# Reading a minibinder interface on a bacterial mRNA interferase

The target was a bacterial mRNA interferase, or possibly one domain of it: MNIQRGDIVLVDYPYTSSSETKVRPVLVIQNDRDNQRLKNTIVVQITSQTQRSLEPTQLLIVMAPPEGQESGLRQDSVINCVNLLTLDKDKILRKLGRLPNSLLQKVNDCLKAALELT

The starting design was a 92-residue minibinder: MSLAEYVLFKLKNGSFRGFTVKDIKTEKDVNEFVQIVLKVLDQYGMDRVKQLKDFINVTKRFIKESKGKDRKTFKMLLKAFKKAYKEAKASQ

A model of the two together, with the target as the first chain:
């Protein structure tokens, strides 16, 4: 499967219990040069738990605007940039959608906050 | 469904960003909720004047359709959205 930075994909997580598979959405954040050449990619966790207060490391996706609908997510969600994972591309089950560049720029700010970069 | 309809529907019938209509009791709660709405507008590059006008109109509809404490809460929200609308319009 060809993936790009900004893609939202369903993945089979490595913590799956013995009798059940846990499948969850993640956002691809690895640069596309490495996405094209490496077996692994870098992703961040997406959760449906939305809170009143968001940390600088978190970005809200709201389903009403077209940008949220393009994500392929089924409900309002939070991208949590402290939950970074290196993932084998073979664990990617399918592509749900993607974030537009305007939201990816905000994800960049969340990643900088998570890693204390300037 | 517009963003205003979505947000206020979720507030009344479920939750939006951890708020329910029952949780909004004070002017501080109202202001916190309005600030969350403004941050969503900014994140998505939406026109504040246009969107806040829609929030005003939709909130008026929710007032008519609500009773008791819910109606009181929507009236407080209406006042706050009108204030935010005037501020946004003054900034243009």
């Amino acid at each position: 499967m060809n993936i790009q930075r900004g893609d939202i994909v369903l993945v089979d997580y490595p913590y799956t219990s013995s009798s059940e598979t846990k499948v969850r959405p993640v956002l691809v954040i690895q640069n596309d040069r490495d996405n094209q050449r490496l077996k692994n990619t870098i992703v961040v966790q997406i959760t449906s738990q939305t809170q009143r207060s968001l940390e600088p490391t978190q970005l809200l996706i709201v389903m009403a605007p077209p940008e949220g609908q393009e994500s392929g997510l089924r409900q309002d969600s939070v991208i949590n940039c402290v939950n970074l994972l290196t993932l084998d591309k073979d664990k990617i089950l399918r592509k749900l959608g993607r974030l537009p560049n305007s939201l990816l720029q905000k994800v960049n700010d969340c990643l900088k906050a998570a890693l204390e970069l300037t | 469904m517009s963003l205003a309809e979505y947000v206020l529907f979720k507030l009344k019938n479920g939750s939006f960003r951890g708020f329910t209509v029952k949780d909004i009791k004070t002017e501080k709660d109202v202001n916190e909720f309005v600030q969350i709405v403004l941050k969503v507008l900014d994140q998505y590059g939406m026109d504040r004047v246009k969107q806040l006008k829609d929030f005003i109109n939709v909130t008026k509809r929710f007032i008519k359709e609500s009773k008791g404490k819910d109606r009181k809460t929507f009236k407080m929200l209406l006042k706050a959205f009108k204030k935010a609308y005037k501020e946004a319009k003054a900034s243009q």

The site ran along a largely hydrophobic target strand, Gln58 to Ile61. On one side lay a loop carrying Thr50, Arg52 and Leu54. On the other, Val62, Ala64 and Pro65 formed a nonpolar patch, with Glu67, Asp76 and Leu103 nearby. The binder faced this surface with its first two helices and adjoining loops.

All structures below were computed, and whether a mutation raised or lowered binding was a prediction that no experiment checked. Each trial was built on and compared with the best design so far, called the current lead.

## Trial 1: Y6V and Y44K

Two binder tyrosines were replaced together. Tyr6, in the first helix, lay against the target's Val62, Ala64 and Asp76 and hydrogen-bonded to the aspartate. Tyr44, in the second helix, touched target Val62, Pro65, Glu67 and Leu103 and hydrogen-bonded to the Val62 backbone.

The variant ranked worse than the starting design, and no reliable binding arrangement emerged. Tyrosine offers both a broad ring and a hydroxyl, a combination that valine and lysine lack, but the loss could not be assigned to either mutation alone.

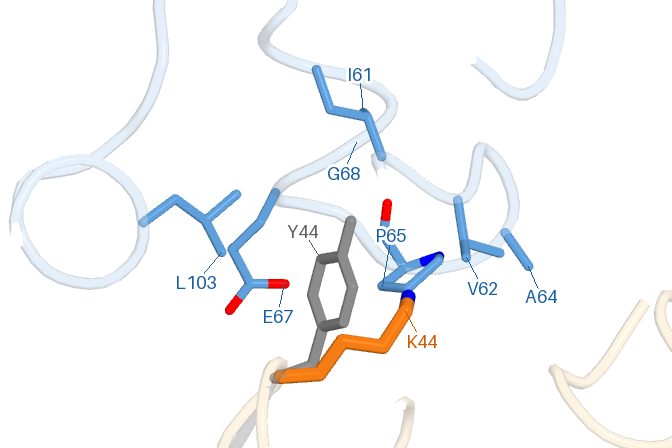
Y44K laid onto the earlier design's pose, with the old side chain in gray, the new one in orange, and target residues including Val62, Pro65 and Leu103 in blue. Throughout, dashed lines are the polar contacts of just the one model drawn; a bond that most other predictions lack is treated as absent in the text.

## Trial 2: Y44W

Binder Tyr44, which sat among target Val62, Pro65, Glu67 and Leu103, was exchanged for the larger aromatic tryptophan.

Computed binding went down, and the binder could not be placed with confidence. Aromatic character alone was apparently insufficient: the indole may have fitted poorly, and it had no hydroxyl to offer the target backbone.

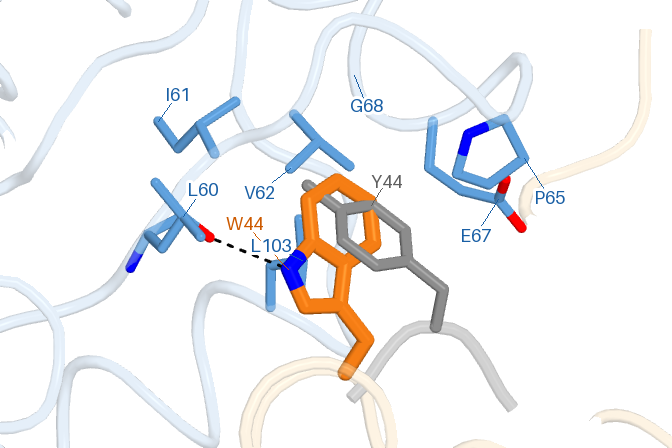
Y44W beside target Val62, Pro65, Glu67 and Leu103.

## Trial 3: Y6V and F19Q

Valine replaced binder Tyr6, the partner of target Val62, Ala64 and Asp76. Glutamine replaced Phe19, a binder loop residue resting against target Arg52.

The pair scored below the current lead. The modelled complex was too uncertain to read new contacts from. Removing either ring could have cost packing surface, and valine also could not hydrogen-bond through its side chain.

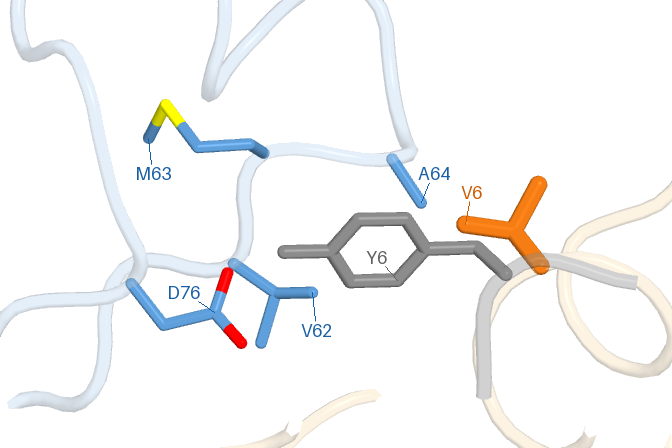
Y6V with target Val62, Met63, Ala64 and Asp76.

## Trial 4: R17K and F19L

Both mutations fell in the loop after the binder's first helix. Arg17 had hydrogen-bonded to the backbone of target Gln51 and Arg52 and leaned on Arg52, Leu54 and Leu60. Binder Phe19 had also touched target Arg52.

This variant was inferior by the score and had no dependable pose. Positive charge and hydrophobic character had both been preserved, so a change in shape or hydrogen bonding at one or both positions was the likelier cause.

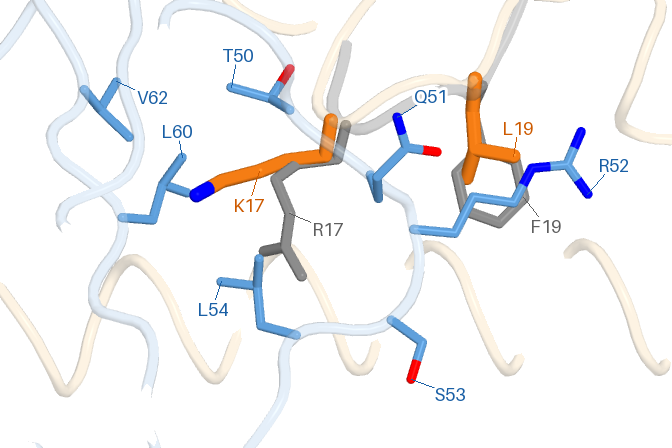
R17K and F19L laid onto the earlier design's pose, near target Gln51, Arg52, Leu54 and Leu60.

## Trial 5: Y44I

Isoleucine took the place of binder Tyr44, removing the ring beside target Pro65 and Leu103 and the hydroxyl available to the Val62 backbone.

The mutation was expected to reduce affinity, and the binding geometry was left unresolved. Taken with tryptophan, this suggested that hydrophobicity was not enough and that the position favored tyrosine's particular reach and polar tip.

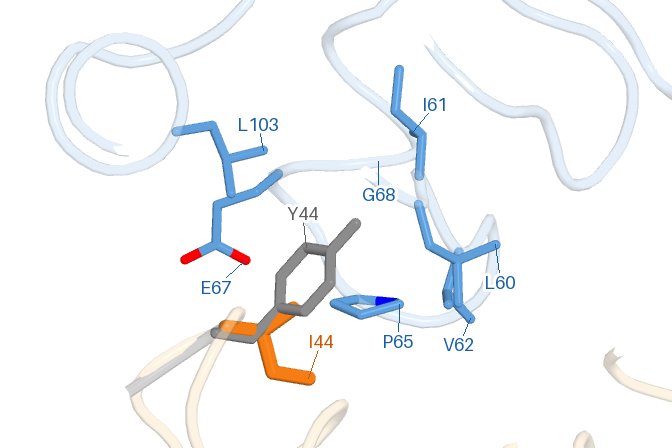
Y44I laid onto the earlier design's pose, among target Val62, Pro65, Glu67 and Leu103.

## Trial 6: Y6I

Binder Tyr6, which covered target Val62 and Ala64 and hydrogen-bonded to Asp76, was changed on its own to isoleucine.

The design ranked worse, leaving the starting sequence as the current lead. No trustworthy pose was obtained. A short, branched hydrocarbon probably could not span the nonpolar patch, and it had nothing to donate to the aspartate.

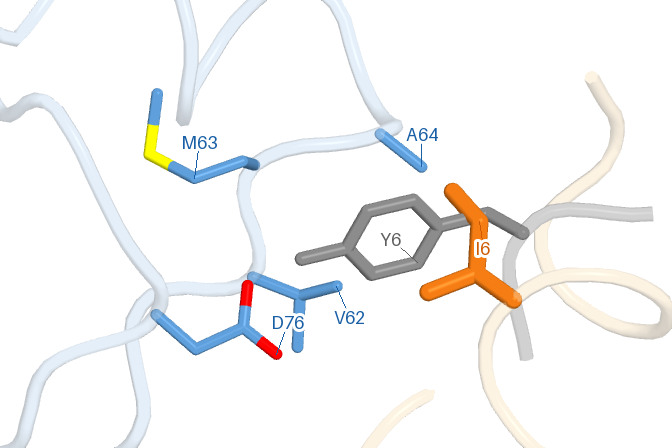
Y6I facing target Val62, Met63, Ala64 and Asp76.

## Trial 7: R17G

This mutation removed the whole side chain of binder Arg17, a residue that had bonded to the backbone of target Gln51 and Arg52 and lain against Arg52, Leu54 and Leu60.

The variant scored far above the starting design and became the current lead. Gly17 only grazed target Thr50, Gln51 and Ser53, but its surroundings rearranged. The backbone of binder Gly18 switched its hydrogen bond from target Arg52 to Thr50, and binder Phe19 left Arg52. Binder Leu3 and Gln35 gained contact with target Pro65 and Leu54, respectively.

Glycine's small size and backbone freedom may have let the loop settle more comfortably. A residue with many contacts can still hold an interface in a less favorable arrangement.

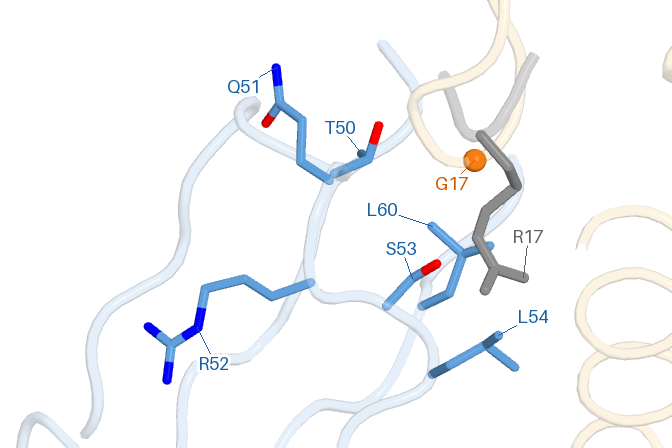
R17G alongside target Thr50, Gln51, Arg52, Ser53, Leu54 and Leu60.

## Trial 8: E32Q and Q43E

These mutations moved a negative charge along the binder's second helix. Glu32 had only brushed target Leu54, while Gln43 had rested on target Leu59.

Computed binding went up, and both mutations were carried forward. Each new residue kept its predecessor's contact. Elsewhere, binder Leu3 left target Pro65, and binder Lys39 lost a hydrogen bond to the target's Glu55 backbone. The contacts did not explain the gain, and neither mutation was tested separately.

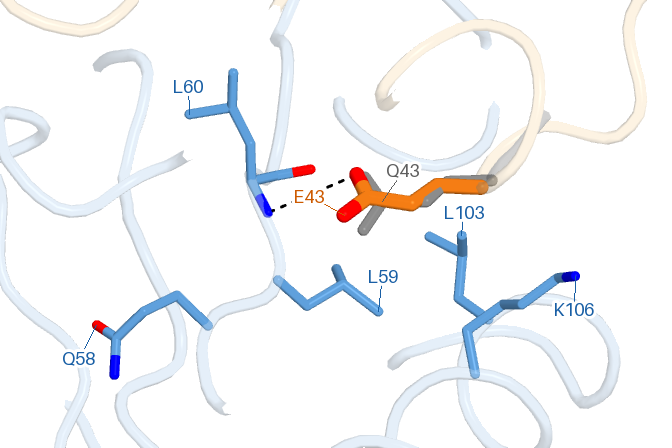
Q43E near target Gln58, Leu59, Leu103 and Lys106.

## Trial 9: D23G

The binder's loop residue Asp23 became glycine. It had formed a salt bridge with target Arg52 in the starting design but had no persistent target contact in the current lead.

The ranking was essentially unchanged, and the mutation was not kept. Glycine made no lasting contact either, so the position had probably ceased to matter to the interface.

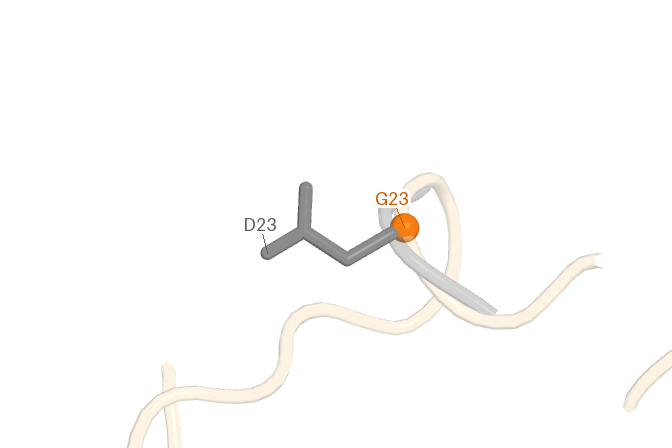
D23G, with no target residue close enough to be drawn.

## Trial 10: I36M and E43T

In the binder's second helix, Ile36 had touched target Leu54 and Glu43 had touched target Leu59. They became methionine and threonine.

The combination was superior by the score and became the current lead. Met36 reached target Ser53 as well as Leu54, and Thr43 stayed on Leu59. Binder Lys39 regained its bond to the target's Glu55 backbone. Meanwhile, binder Gln35 and Lys39 lost their packing against Leu54, and binder Tyr44 lost a bond to the target's Leu60 backbone.

Flexible, unbranched methionine may have followed the target loop more closely, although threonine could equally have supplied the benefit.

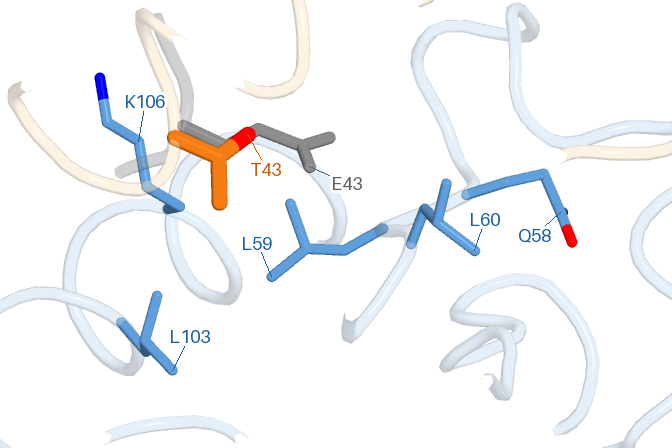
E43T with target Gln58, Leu59, Leu60 and Lys106.

## Trial 11: Y6K

Lysine replaced binder Tyr6, putting a positive charge where the tyrosine had met target Val62, Ala64 and Asp76.

The variant ranked far worse. Lys6 retained only the Ala64 contact and formed no salt bridge with Asp76. Elsewhere, the backbone of binder Gly17 bonded to target Thr50 and Asp76, while binder Gly18 lost Thr50. Binder Met36 shifted from target Leu54 to Leu60, which binder Phe16 vacated.

As with the earlier replacements here, the likely problem was the loss of a rigid ring that both covered the patch and positioned a hydrogen bond.

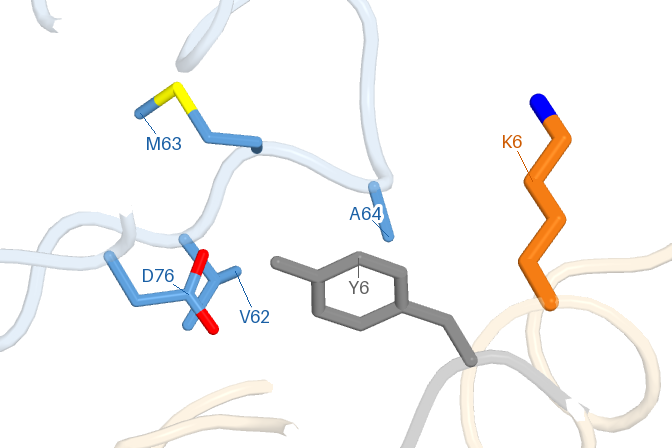
Y6K opposite target Val62, Met63, Ala64 and Asp76.

## Trial 12: Y6L and K39A

Leucine replaced binder Tyr6 at the target's Val62, Ala64 and Asp76. Alanine replaced binder Lys39, which had reached from the second helix to hydrogen-bond with the backbone of target Ser53, Glu55 and Gln58.

Computed binding fell sharply, and no convincing arrangement of the complex was found. Neither new side chain could form hydrogen bonds, so both mutations plausibly contributed, in unknown proportions.

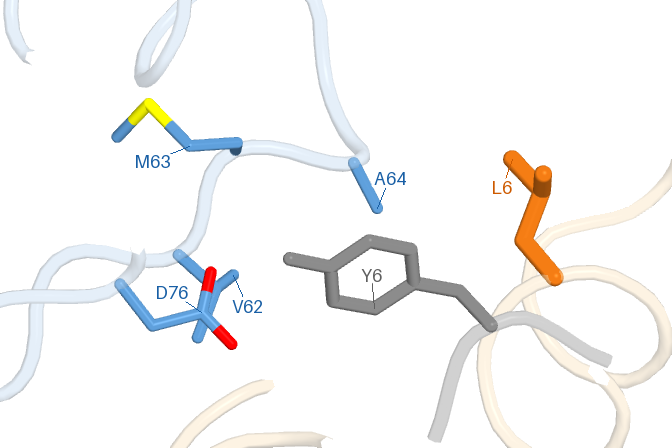
Y6L next to target Val62, Met63, Ala64 and Asp76.

## Trial 13: K39Y

Binder Lys39, with its bonds to the backbone of target Ser53, Glu55 and Gln58, was changed alone to tyrosine.

The result scored below the current lead. Tyr39 made only glancing contact with target Gln58 and Leu59, and binder Thr43 lost Leu59. New hydrogen bonds from binder Gly17 to target Ser53 and from binder Tyr44 to the target's Leu60 backbone evidently did not compensate. Lysine's flexible chain and ammonium group probably suited a cluster of backbone carbonyls better than a stiff ring did.

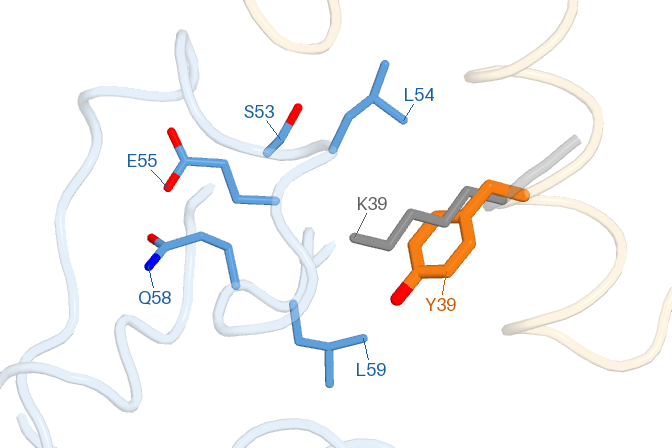
K39Y beside target Ser53, Glu55, Gln58 and Leu59.

## Trial 14: V40E and Y44P

Both mutations lay in the binder's second helix. Val40 had sat against target Val62, and Tyr44 had bonded to that residue's backbone while also touching Pro65, Glu67 and Leu103.

The pair was expected to reduce affinity greatly, and the binder's placement became uncertain. Glutamate would bring charge to a nonpolar contact, while proline would remove the ring and might distort the helix. Either could have accounted for the result.

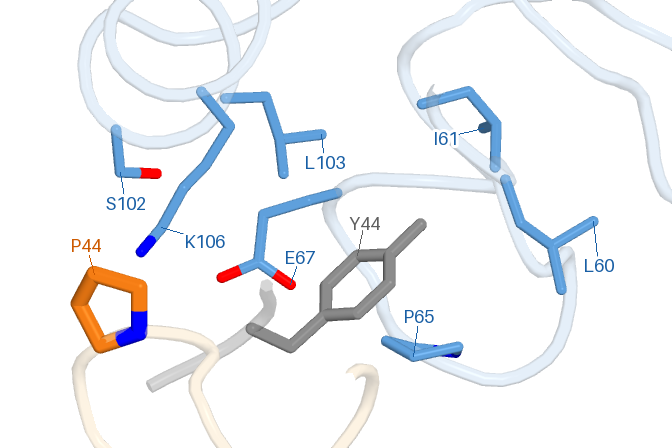
Y44P laid onto the earlier design's pose, near target Pro65, Glu67, Leu103 and Lys106.

## Trial 15: M36Y

Binder Met36, which lay along target Ser53 and Leu54, was replaced with tyrosine.

The variant was inferior by the score. Tyr36 contacted target Arg52, Leu54 and Leu60, and binder Gly17 and Phe19 engaged Arg52, much as that loop had in the starting design. Binder Phe16 lost target Leu60, and binder Lys39 traded its bonds to target Ser53 and Glu55 for contact with Leu54. The bulky ring seemed to gain its contacts at its neighbors' expense.

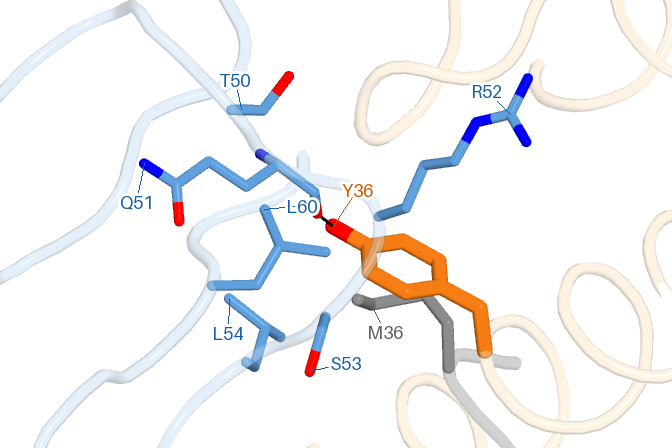
M36Y among target Arg52, Ser53, Leu54 and Leu60.

## Trial 16: G17R and M36L

Arginine returned to binder position 17, where glycine had lightly touched target Thr50, Ser53 and Leu60. Leucine replaced binder Met36, the partner of target Ser53 and Leu54.

The design scored far below the current lead. Arg17 lay against target Leu60, binder Phe16 lost that contact, and binder Gly18 lost its bond to target Thr50. Leu36 kept only Leu54. Crowding by arginine would agree with trial 7, although leucine may have shared responsibility.

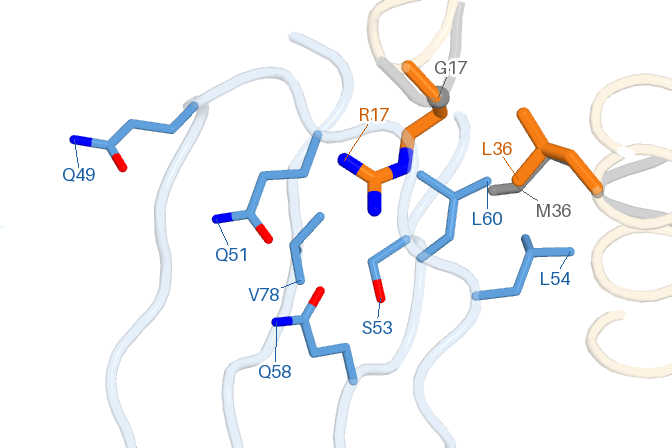
G17R and M36L with target Gln51, Ser53, Leu54 and Leu60.

## Trial 17: Q35Y

Binder Gln35, a second-helix residue that just skimmed target Leu54, became tyrosine.

The variant ranked about level with the current lead and was not adopted. Tyr35 settled against Leu54 and the backbone of binder Gly17 bonded to target Ser53, but binder Lys39 lost its bonds to target Ser53, Glu55 and Gln58. The gains and losses may have roughly cancelled.

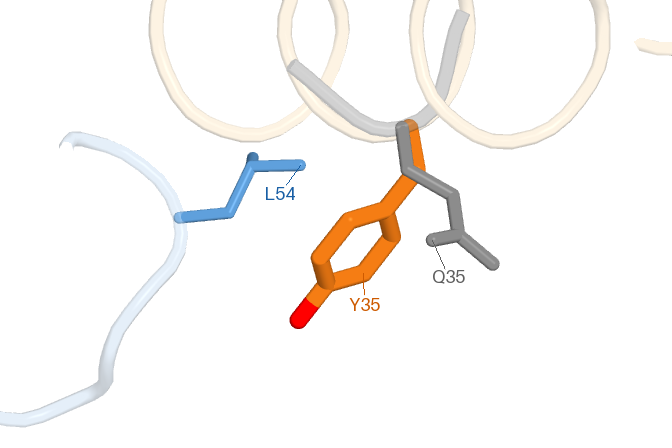
Q35Y beside target Leu54.

## The final design and what the target wants

The best design overall came from trial 10: MSLAEYVLFKLKNGSFGGFTVKDIKTEKDVNQFVQMVLKVLDTYGMDRVKQLKDFINVTKRFIKESKGKDRKTFKMLLKAFKKAYKEAKASQ

It carried R17G, E32Q, I36M and Q43T, the last by way of glutamate, and it ranked far better than the start. Its interface was predicted with confidence.

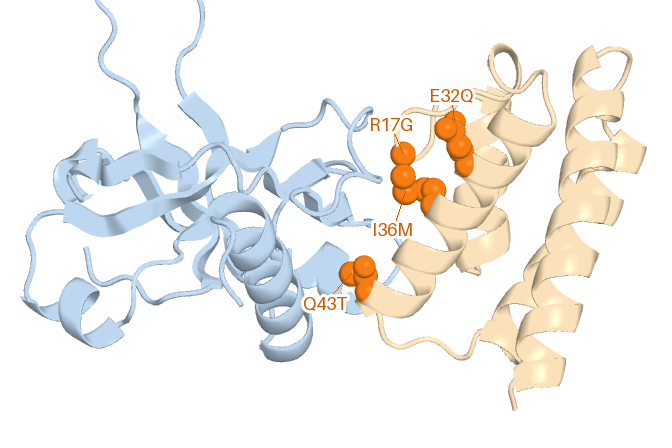
The whole final complex, with the target in pale blue, the binder in pale orange, and side chains that differ from the start as orange spheres.

The predictions favored tyrosine at binder positions 6 and 44, where each combined packing around target Val62 with a hydrogen bond, to Asp76 and the Val62 backbone respectively. Nonpolar binder residues surrounded them: Phe16 on target Leu60 and Val62, Val40 on Val62, and Met46 on Pro65. Binder Asp42 added a salt bridge to target Lys106. None of these supporting residues was tested alone.

Along the target's loop and strand, the predictions favored glycine at binder position 17, with neighboring Gly18 bonded to target Thr50, and lysine at 39 to reach the target backbone. Flexible methionine at 36 and small threonine at 43 were favored as a pair, while the mutations at 23 and 35 made little difference.

The computed rankings argued against replacing either tyrosine, restoring arginine at 17, or putting a bulky ring at 36 or 39. Charge at 40 combined with proline at 44 was also disfavored. Overall, they favored side chains that fitted their own patch while leaving their neighbors' packing and hydrogen bonds intact.